# Fitting a nanobody to the loops of an Abi family protein

How do you grip a surface where oily side chains, charges and exposed backbone lie side by side? That is the problem at this loop-rich site on an Abi family protein from Prevotellaceae. All structures and binding effects here are computed, and none is measured.

Target sequence, possibly a single domain: MNHFKETYTNQYPPSWMLTEILPFGVITNVYSNIKNKKIKKCIAQSFGLQVAPFESWLTIITVTRNSCCHHARVWNRVFSIRATMPIRMSRPWITLPTDPLKVYFDMCIIKYFLDIISPNNDMLDKMNRLFATFPEVDKAALGFPSGWENEPLWQ

Starting nanobody: QVQLQESGGGLEQAGDSLRLSCAASGLTDSNGPMGWFRQAPGKEREFVAYIGGSGGTTYYTNSVKGRFTISRDNAKNTVYLQMNSLKPEDTAVYYCARSEGGFFSARADYLDYWGQGTQVTVSS

Predicted complex (target, then binder):
């Protein structure tokens, strides 16, 4: 009961998302310090990405984790870190046009990685519950395109 | 080398219709996602409309939703923007664009290939 209540009292996106992405801070630091380029390439390929996009996306996840200090700021924030975009995608992703500097894109990156490391994750369910709890949140302002729920990444 | 060529711009009155064309050549994936951006005087390029690859999914910025329709003819490697119920606020240079890969962004600085643009002017 207490853990359940604590989870729901921290149902703002940053806090429960931080629990799901806590290991990525360590992974990002280790990956950036790998000197062997063949090893770096092999790791990125296991996530279906080239090295540059993979390292870029790890960094974005880490900054998102480190920048979360209050729930409202994550929802209204425009990140200054420019994502490196892959040339091709080998796994389910998004097809609708998005603004890579808005929160939605960061959530897409997190979902992409979670689908690989935790294939039965409940990120979509948690996001939907938060939007139901806070109906005043303007998803379009956060970068959510109309029809995002039907994207291959989110099914 | 990828080349995109817009055509069909012109001077119209408010309430009129206009159809823009974007002919593409040199594409590795001729059926990849394509989109339209516009740039009004003194403003940044802004996203207008998008059409996805083989599935043909479309998406529009809010200010043109319901008035503009994007379509494509894959046999001609051409994407169209049908602009109905034109307003003076639609006055801009219209550009078609795409990325090198199968990814498309609503931010202009993420797109690799651009046409030279076609002027659309709407008078009241």
């Amino acid at each position: 009961m207490n853990h359940f209540k604590e989870t729901y009292t921290n149902q703002y996106p940053p806090s429960w998302m931080l629990t799901e992405i806590l290991p990525f801070g360590v992974i990002t630091n280790v990956y950036s310090n790998i000197k062997n380029k063949k090893i770096k390439k092999c790791i990125a390929q296991s996530f279906g990405l080239q090295v540059a996009p993979f390292e870029s996306w790890l960094t974005i996840i880490t900054v998102t984790r480190n920048s979360c200090c209050h729930h409202a700021r994550v929802w209204n924030r425009v990140f200054s870190i420019r994502a490196t975009m892959p040339i091709r995608m080998s796994r389910p992703w998004i097809t609708l046009p998005t603004d890579p500097l808005k929160v939605y894109f960061d959530m897409c990156i997190i979902k992409y990685f979670l689908d690989i490391i935790s294939p039965n994750n409940d990120m979509l369910d948690k996001m939907n519950r938060l939007f139901a709890t806070f109906p005043e949140v303007d998803k379009a302002a956060l970068g959510f395109p109309s029809g995002w729920e039907n994207e291959p990444l989110w099914q | 080398q990828v080349q995109l060529q817009e055509s069909g711009g012109g001077l119209e009155q408010a309430g009129d219709s206009l159809r823009l064309s974007c002919a593409a050549s040199g594409l590795t994936d001729s059926n990849g996602p394509m989109g339209w951006f516009r740039q009004a005087p003194g403003k940044e390029r802004e996203f207008v409309a998008y059409i996805g690859g083989s599935g043909g999914t479309t998406y529009y910025t809010n200010s043109v939703k319901g008035r503009f329709t994007i379509s494509r003819d894959n046999a001609k490697n051409t994407v169209y923007l049908q602009m109905n119920s034109l307003k003076p606020e639609d006055t801009a240079v219209y550009y078609c664009a795409r990325s090198e890969g199968g990814f498309f962004s609503a931010r202009a600085d993420y797109l690799d290939y651009w046409g030279q643009g076609t002027q659309v002017t709407v008078s009241s």

Numbering is sequential along each chain, not by an antibody scheme. Mutations are always in the nanobody, whose binding loops are called CDRs. Each variant is compared with the template, the best design so far.

## 1. Positions 50 and 103

Problem: What happens when Y50→S in CDR2 and F103→I in CDR3 remove two aromatic rings?

Solution: The variant is a poorer predicted binder. In the template, Y50 rests on target P97 and hydrogen-bonds to the backbone of target T95, while F103 covers target M85 and W93. The variant has no reliable pose, and either mutation could be responsible.

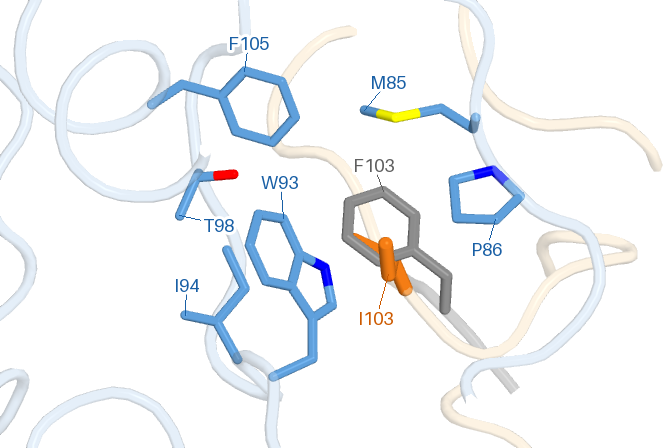
F103→I near target M85 and W93, with the old side chain gray, the new one orange and target residues blue. The close-ups each come from a single predicted structure, whose polar contacts are dashed; a bond that most other predictions lack is treated as absent in the text.

## 2. Positions 101 and 104

Problem: How does CDR3 respond to G101→W with F104→L?

Solution: The pair is predicted to weaken binding. G101 grazes target I87 and F104 lies against target P97, but the variant cannot be placed with confidence. Tryptophan may crowd the loop, or leucine may cover the proline less well.

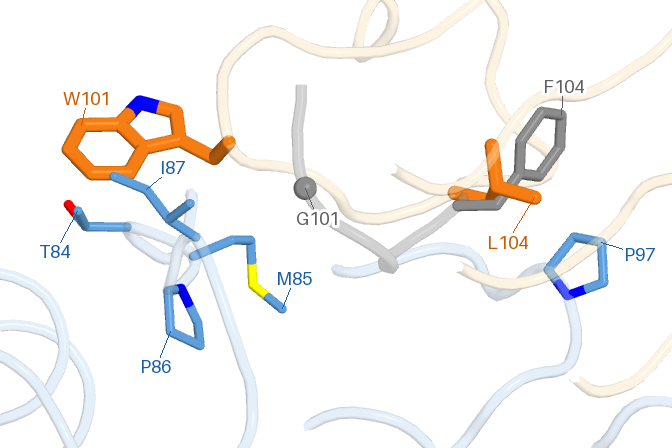
G101→W and F104→L near target M85, I87 and P97.

## 3. Position 110

Problem: What does Y110→R do in CDR3?

Solution: It is predicted to destabilize the complex. Y110 contacts target R82, M85 and P100 and hydrogen-bonds to the backbone of target A83. With arginine the pose is uncertain, plausibly because a positive charge replaces a ring beside the target's own arginine.

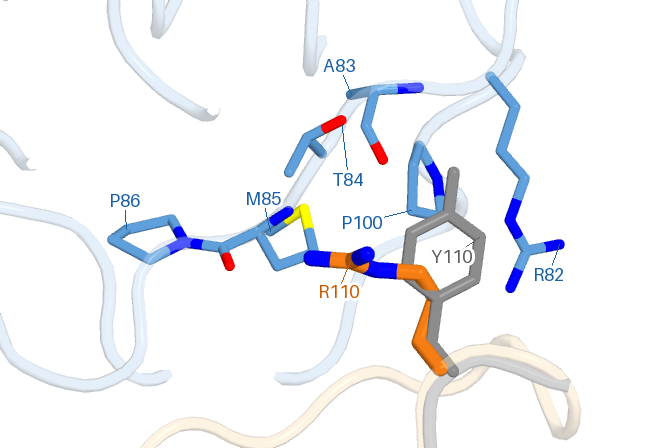
Y110→R laid onto the template's pose, near target R82, A83, M85 and P100.

## 4. Positions 50 and 107

Problem: What follows from Y50→F with the CDR3 charge reversal R107→D?

Solution: Predicted binding weakens. R107 lies along target D99, P100 and L101, forming a salt bridge with D99. No dependable pose emerges for the variant. Repulsion between aspartates is a reasonable suspect, though position 50 also loses its hydrogen-bonding hydroxyl.

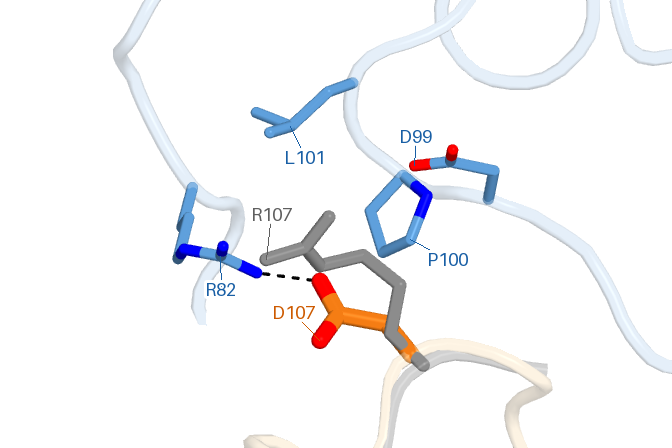
R107→D near target D99, P100 and L101.

## 5. Positions 50 and 107 again

Problem: What about Y50→Q with R107→K, which preserves the charge?

Solution: This is a poorer predicted binder, again without a trustworthy pose. Lysine could still pair with target D99 but lacks arginine's broad, flat tip, and glutamine offers target P97 no ring. Either loss might matter.

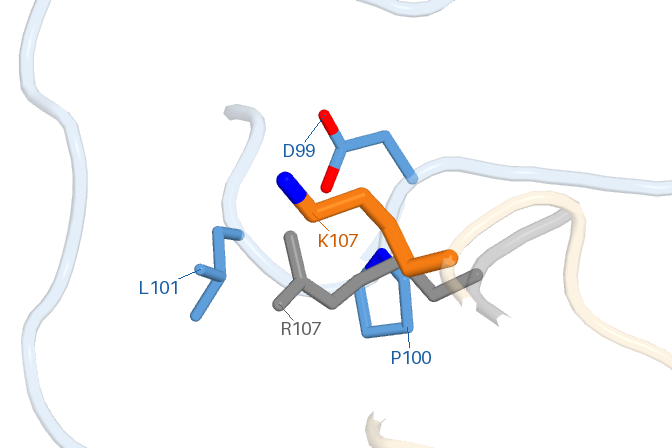
R107→K near target D99, P100 and L101.

## 6. Position 103

Problem: What does F103→I do alone?

Solution: It is predicted to strengthen binding and becomes the template. Firm contact with target M85 and W93 gives way to light contact with those two plus P86, I87 and M89. A branched side chain may suit this oily patch, though the contacts alone do not explain the gain. The result also implicates Y50→S in variant 1.

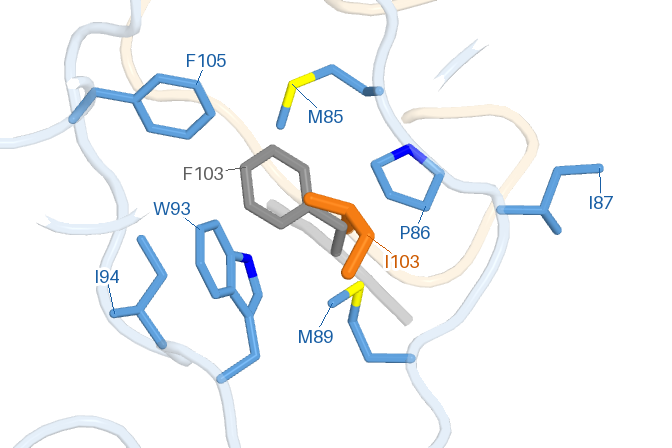
F103→I among target M85, P86, I87, M89 and W93.

## 7. Position 50

Problem: How does Y50→D fare in CDR2?

Solution: It is predicted to destabilize the complex greatly, and the pose becomes unreliable. Aspartate probably fails to replace the ring against target P97, and its charge would be costly to bury there.

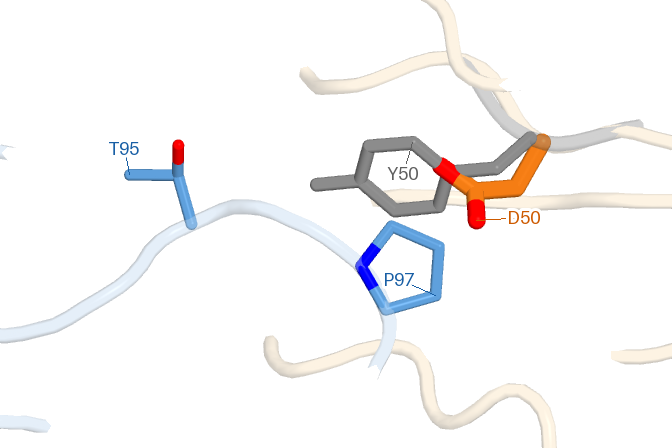
Y50→D laid onto the template's pose, near target T95 and P97.

## 8. Positions 50 and 102

Problem: What results from Y50→F with G102→P in CDR3?

Solution: The variant is a far better predicted binder, and both mutations enter the template. F50 stays on target P97 but drops the bond to target T95. Proline, lacking a backbone NH, trades glycine's hydrogen bond to target I87 for packing against I87, R88 and M89.

Nearby, binder E100 meets target I87, and I103 settles against target W57 and M85. Binder S105 and Y110 lose their bonds to the backbone of target T98 and A83. Proline may stiffen CDR3 into a shape whose packing outweighs these losses, but the two mutations share the result.

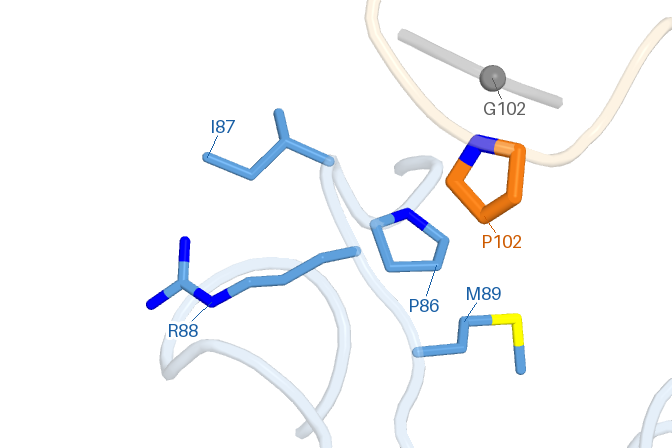
G102→P beside target I87, R88 and M89.

## 9. Positions 105 and 109

Problem: What is the effect of enlarging two CDR3 residues, S105→F and D109→E?

Solution: Binding is predicted to weaken. The new ring adds target M85 and F105 to serine's contact with target P100. However, E109 only brushes target R82, losing aspartate's salt bridge and backbone hydrogen bond, and binder I103 leaves target W57. Keeping the charge may not suffice when the reach changes.

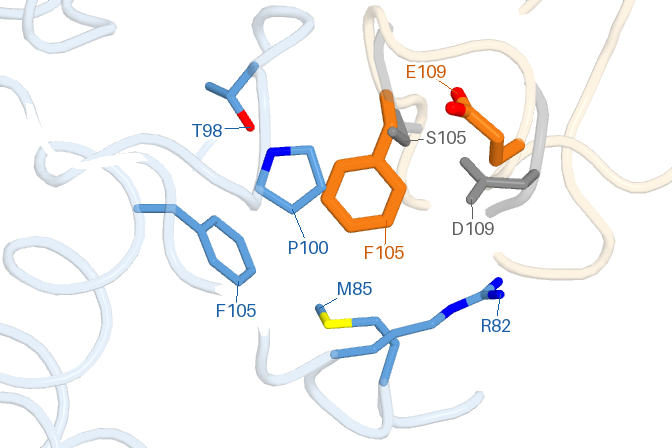
S105→F and D109→E near target R82, M85, P100 and F105.

## 10. Positions 104 and 105

Problem: What if CDR3 is trimmed by F104→L and S105→A?

Solution: The result is a poorer predicted binder. Alanine keeps serine's contact with target P100, whereas leucine only skims target P97, where phenylalanine packed. That thinner cover is the likelier cause.

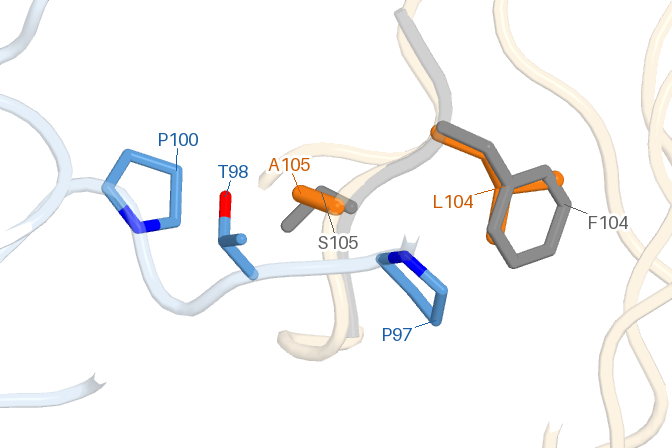
F104→L and S105→A near target P97, T98 and P100.

## 11. Positions 59 and 102

Problem: How do Y59→N in CDR2 and P102→A in CDR3 affect the complex?

Solution: They are predicted to destabilize it markedly. N59 keeps target L96 and P97 but loses P145 and S146. A102 exchanges proline's packing for a backbone hydrogen bond with target I87, and binder I103 leaves target W57. The bonds to target T98 and A83 return, apparently without making up for the lost packing.

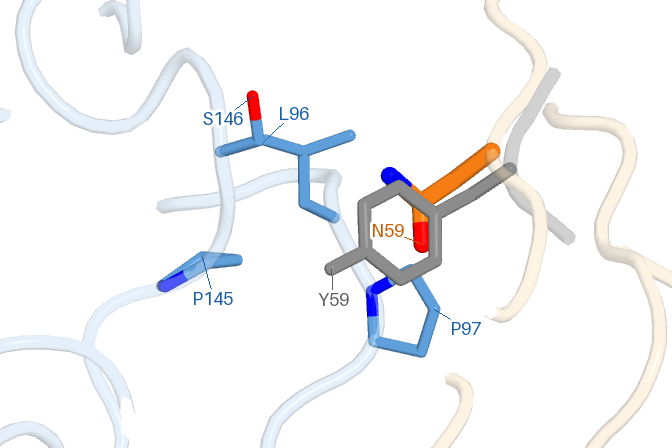
Y59→N near target L96, P97, P145 and S146.

## 12. Positions 29 and 102

Problem: What comes of D29→S in CDR1 with the reversion P102→G?

Solution: Predicted binding is much weaker. Position 29 has no lasting target contact in either form. G102 regains its hydrogen bond to target I87, but proline's packing vanishes, along with that of binder E100 on target I87 and binder I103 on target W57 and M85. This suggests that proline organizes its neighbors.

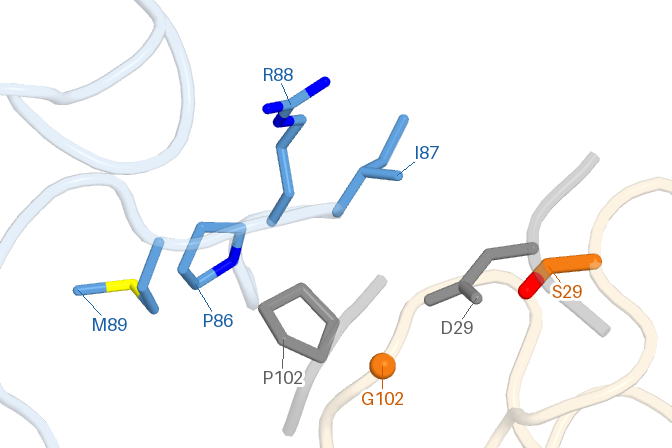
D29→S and P102→G, with target I87, R88 and M89 drawn.

## 13. Positions 103 and 110

Problem: How does CDR3 take I103→R with Y110→F?

Solution: The variant is a far poorer predicted binder, with no credible pose. I103 occupies a hydrophobic patch of target W57, M85, P86, M89 and W93, where a charge is probably unwelcome. F110 retains the ring that lies on target R82, M85 and P100, so it seems the milder mutation.

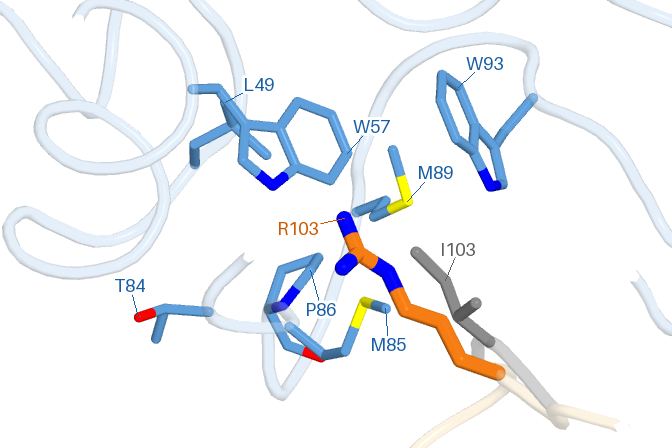
I103→R laid onto the template's pose, among target W57, M85, M89 and W93.

## 14. Positions 101 and 107

Problem: What do G101→W and R107→H do together?

Solution: They are predicted to weaken binding sharply. W101 packs against target M85 and I87, well beyond glycine's light touch, but binder P102 loses target R88 and M89. H107 keeps target D99 and L101 while losing P100. Bulk at 101 may displace the loop, and the shorter histidine may add to the cost.

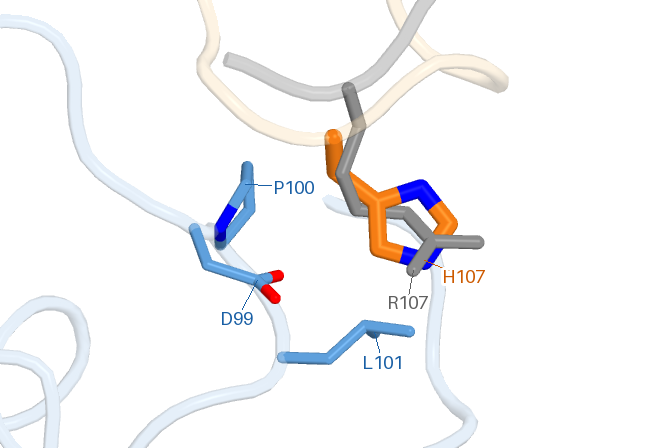
R107→H near target D99, P100 and L101.

## 15. Positions 101 and 105

Problem: What happens with two aliphatic mutations, G101→L and S105→V?

Solution: The complex is predicted to be strongly destabilized. Both new side chains reach target M85, yet binder P102 again loses target R88 and M89, and binder E100 loses target I87. The repeated pattern suggests that the loop needs glycine's small size or backbone freedom at 101.

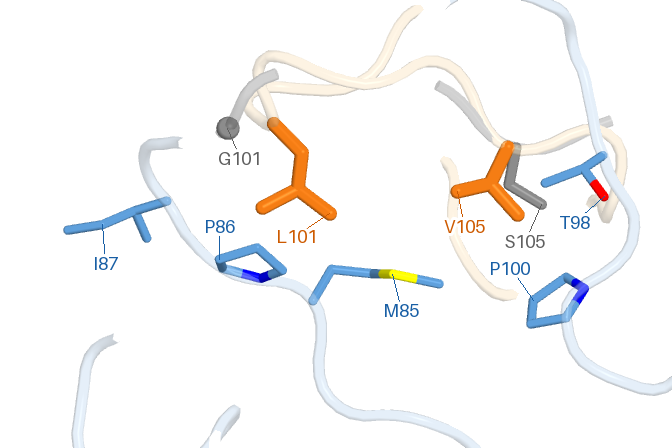
G101→L and S105→V near target M85, I87 and P100.

## 16. Positions 105 and 106

Problem: What do two threonines, S105→T and A106→T, bring to CDR3?

Solution: They are predicted to stabilize the complex, and both join the template. T105 still contacts target P100, while T106 keeps target P97 and T98, including the backbone hydrogen bond with T98. Binder F47 loses target P97, and Y59 loses target P145. The contacts do not explain the gain, though branched side chains may steady the loop.

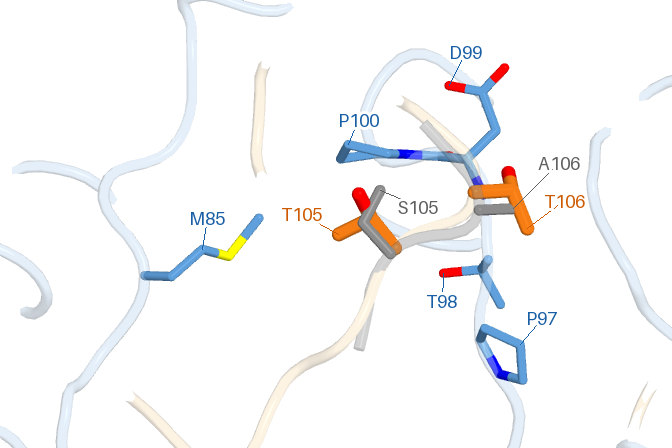
S105→T and A106→T near target P97, T98 and P100.

## 17. Position 102

Problem: How does an aromatic ring compare with proline, in P102→F?

Solution: It gives a poorer predicted binder. Despite its size, phenylalanine only grazes target P86, I87 and R88, where proline packed against I87, R88 and M89. Shape and backbone restraint seem to matter more than bulk.

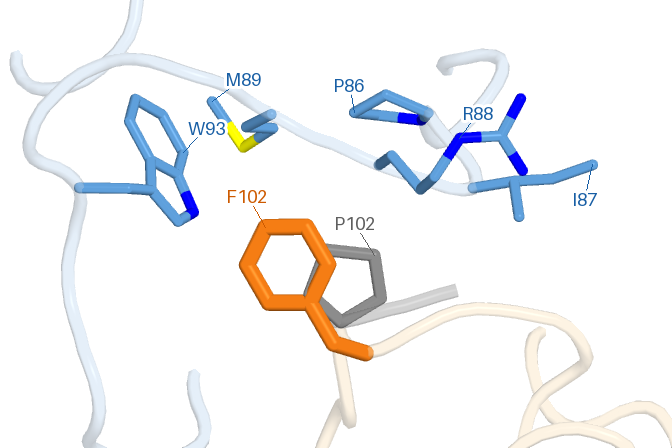
P102→F near target P86, I87, R88 and M89.

## 18. Positions 102 and 110

Problem: What is the effect of P102→V with Y110→V?

Solution: Binding is predicted to weaken substantially. V102 contacts target I87 and R88 and hydrogen-bonds to the I87 backbone, but misses M89. V110 loses target M85 and scarcely reaches R82 and P100. Binder D109 also loses its backbone bond to target R82, while binder R107 sits near that like charge. Both mutations may contribute.

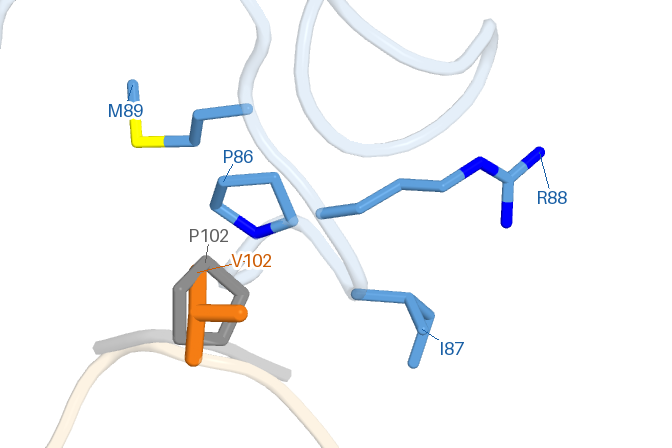
P102→V near target I87, R88 and M89.

## What this target wants

The best design is variant 16, carrying Y50→F, G102→P, F103→I, S105→T and A106→T. It is a far better predicted binder than the start, with a confidently modelled interface.

Final nanobody: QVQLQESGGGLEQAGDSLRLSCAASGLTDSNGPMGWFRQAPGKEREFVAFIGGSGGTTYYTNSVKGRFTISRDNAKNTVYLQMNSLKPEDTAVYYCARSEGPIFTTRADYLDYWGQGTQVTVSS

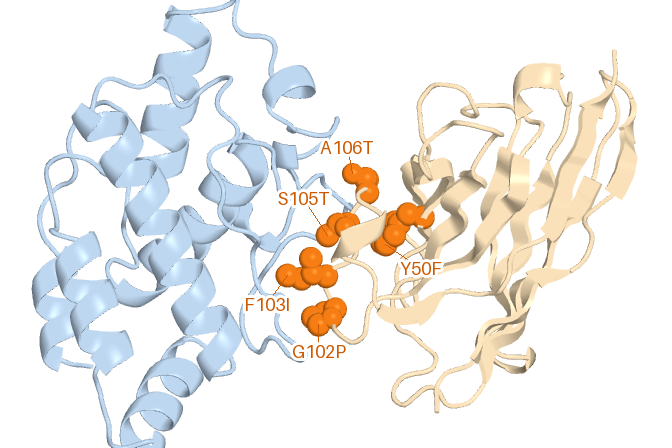
The final complex, with the target pale blue, the binder pale orange and side chains that differ from the start as orange spheres.

The predictions favor a CDR3 shaped to the target's hydrophobic patch: glycine at 101, proline at 102 against target I87, R88 and M89, and isoleucine at 103 against target W57, M85 and W93. They favor aromatic F50 and Y59 around target P97, and retaining binder F104. Threonines at 105 and 106 suit the stretch from target P97 to P100, with 106 supplying a backbone hydrogen bond.

Binder R107 lies along target D99 to L101, D109 forms a salt bridge with target R82, and Y110 covers target R82, M85 and P100. The predictions favor keeping all three, although most replacements were tested in pairs.

They disfavor small or charged residues at 50, bulk at 101, replacing the proline at 102, and positive charge at 103 or 110. Extra hydrogen bonds or larger side chains bring no predicted benefit when they come at the cost of the loop's packing.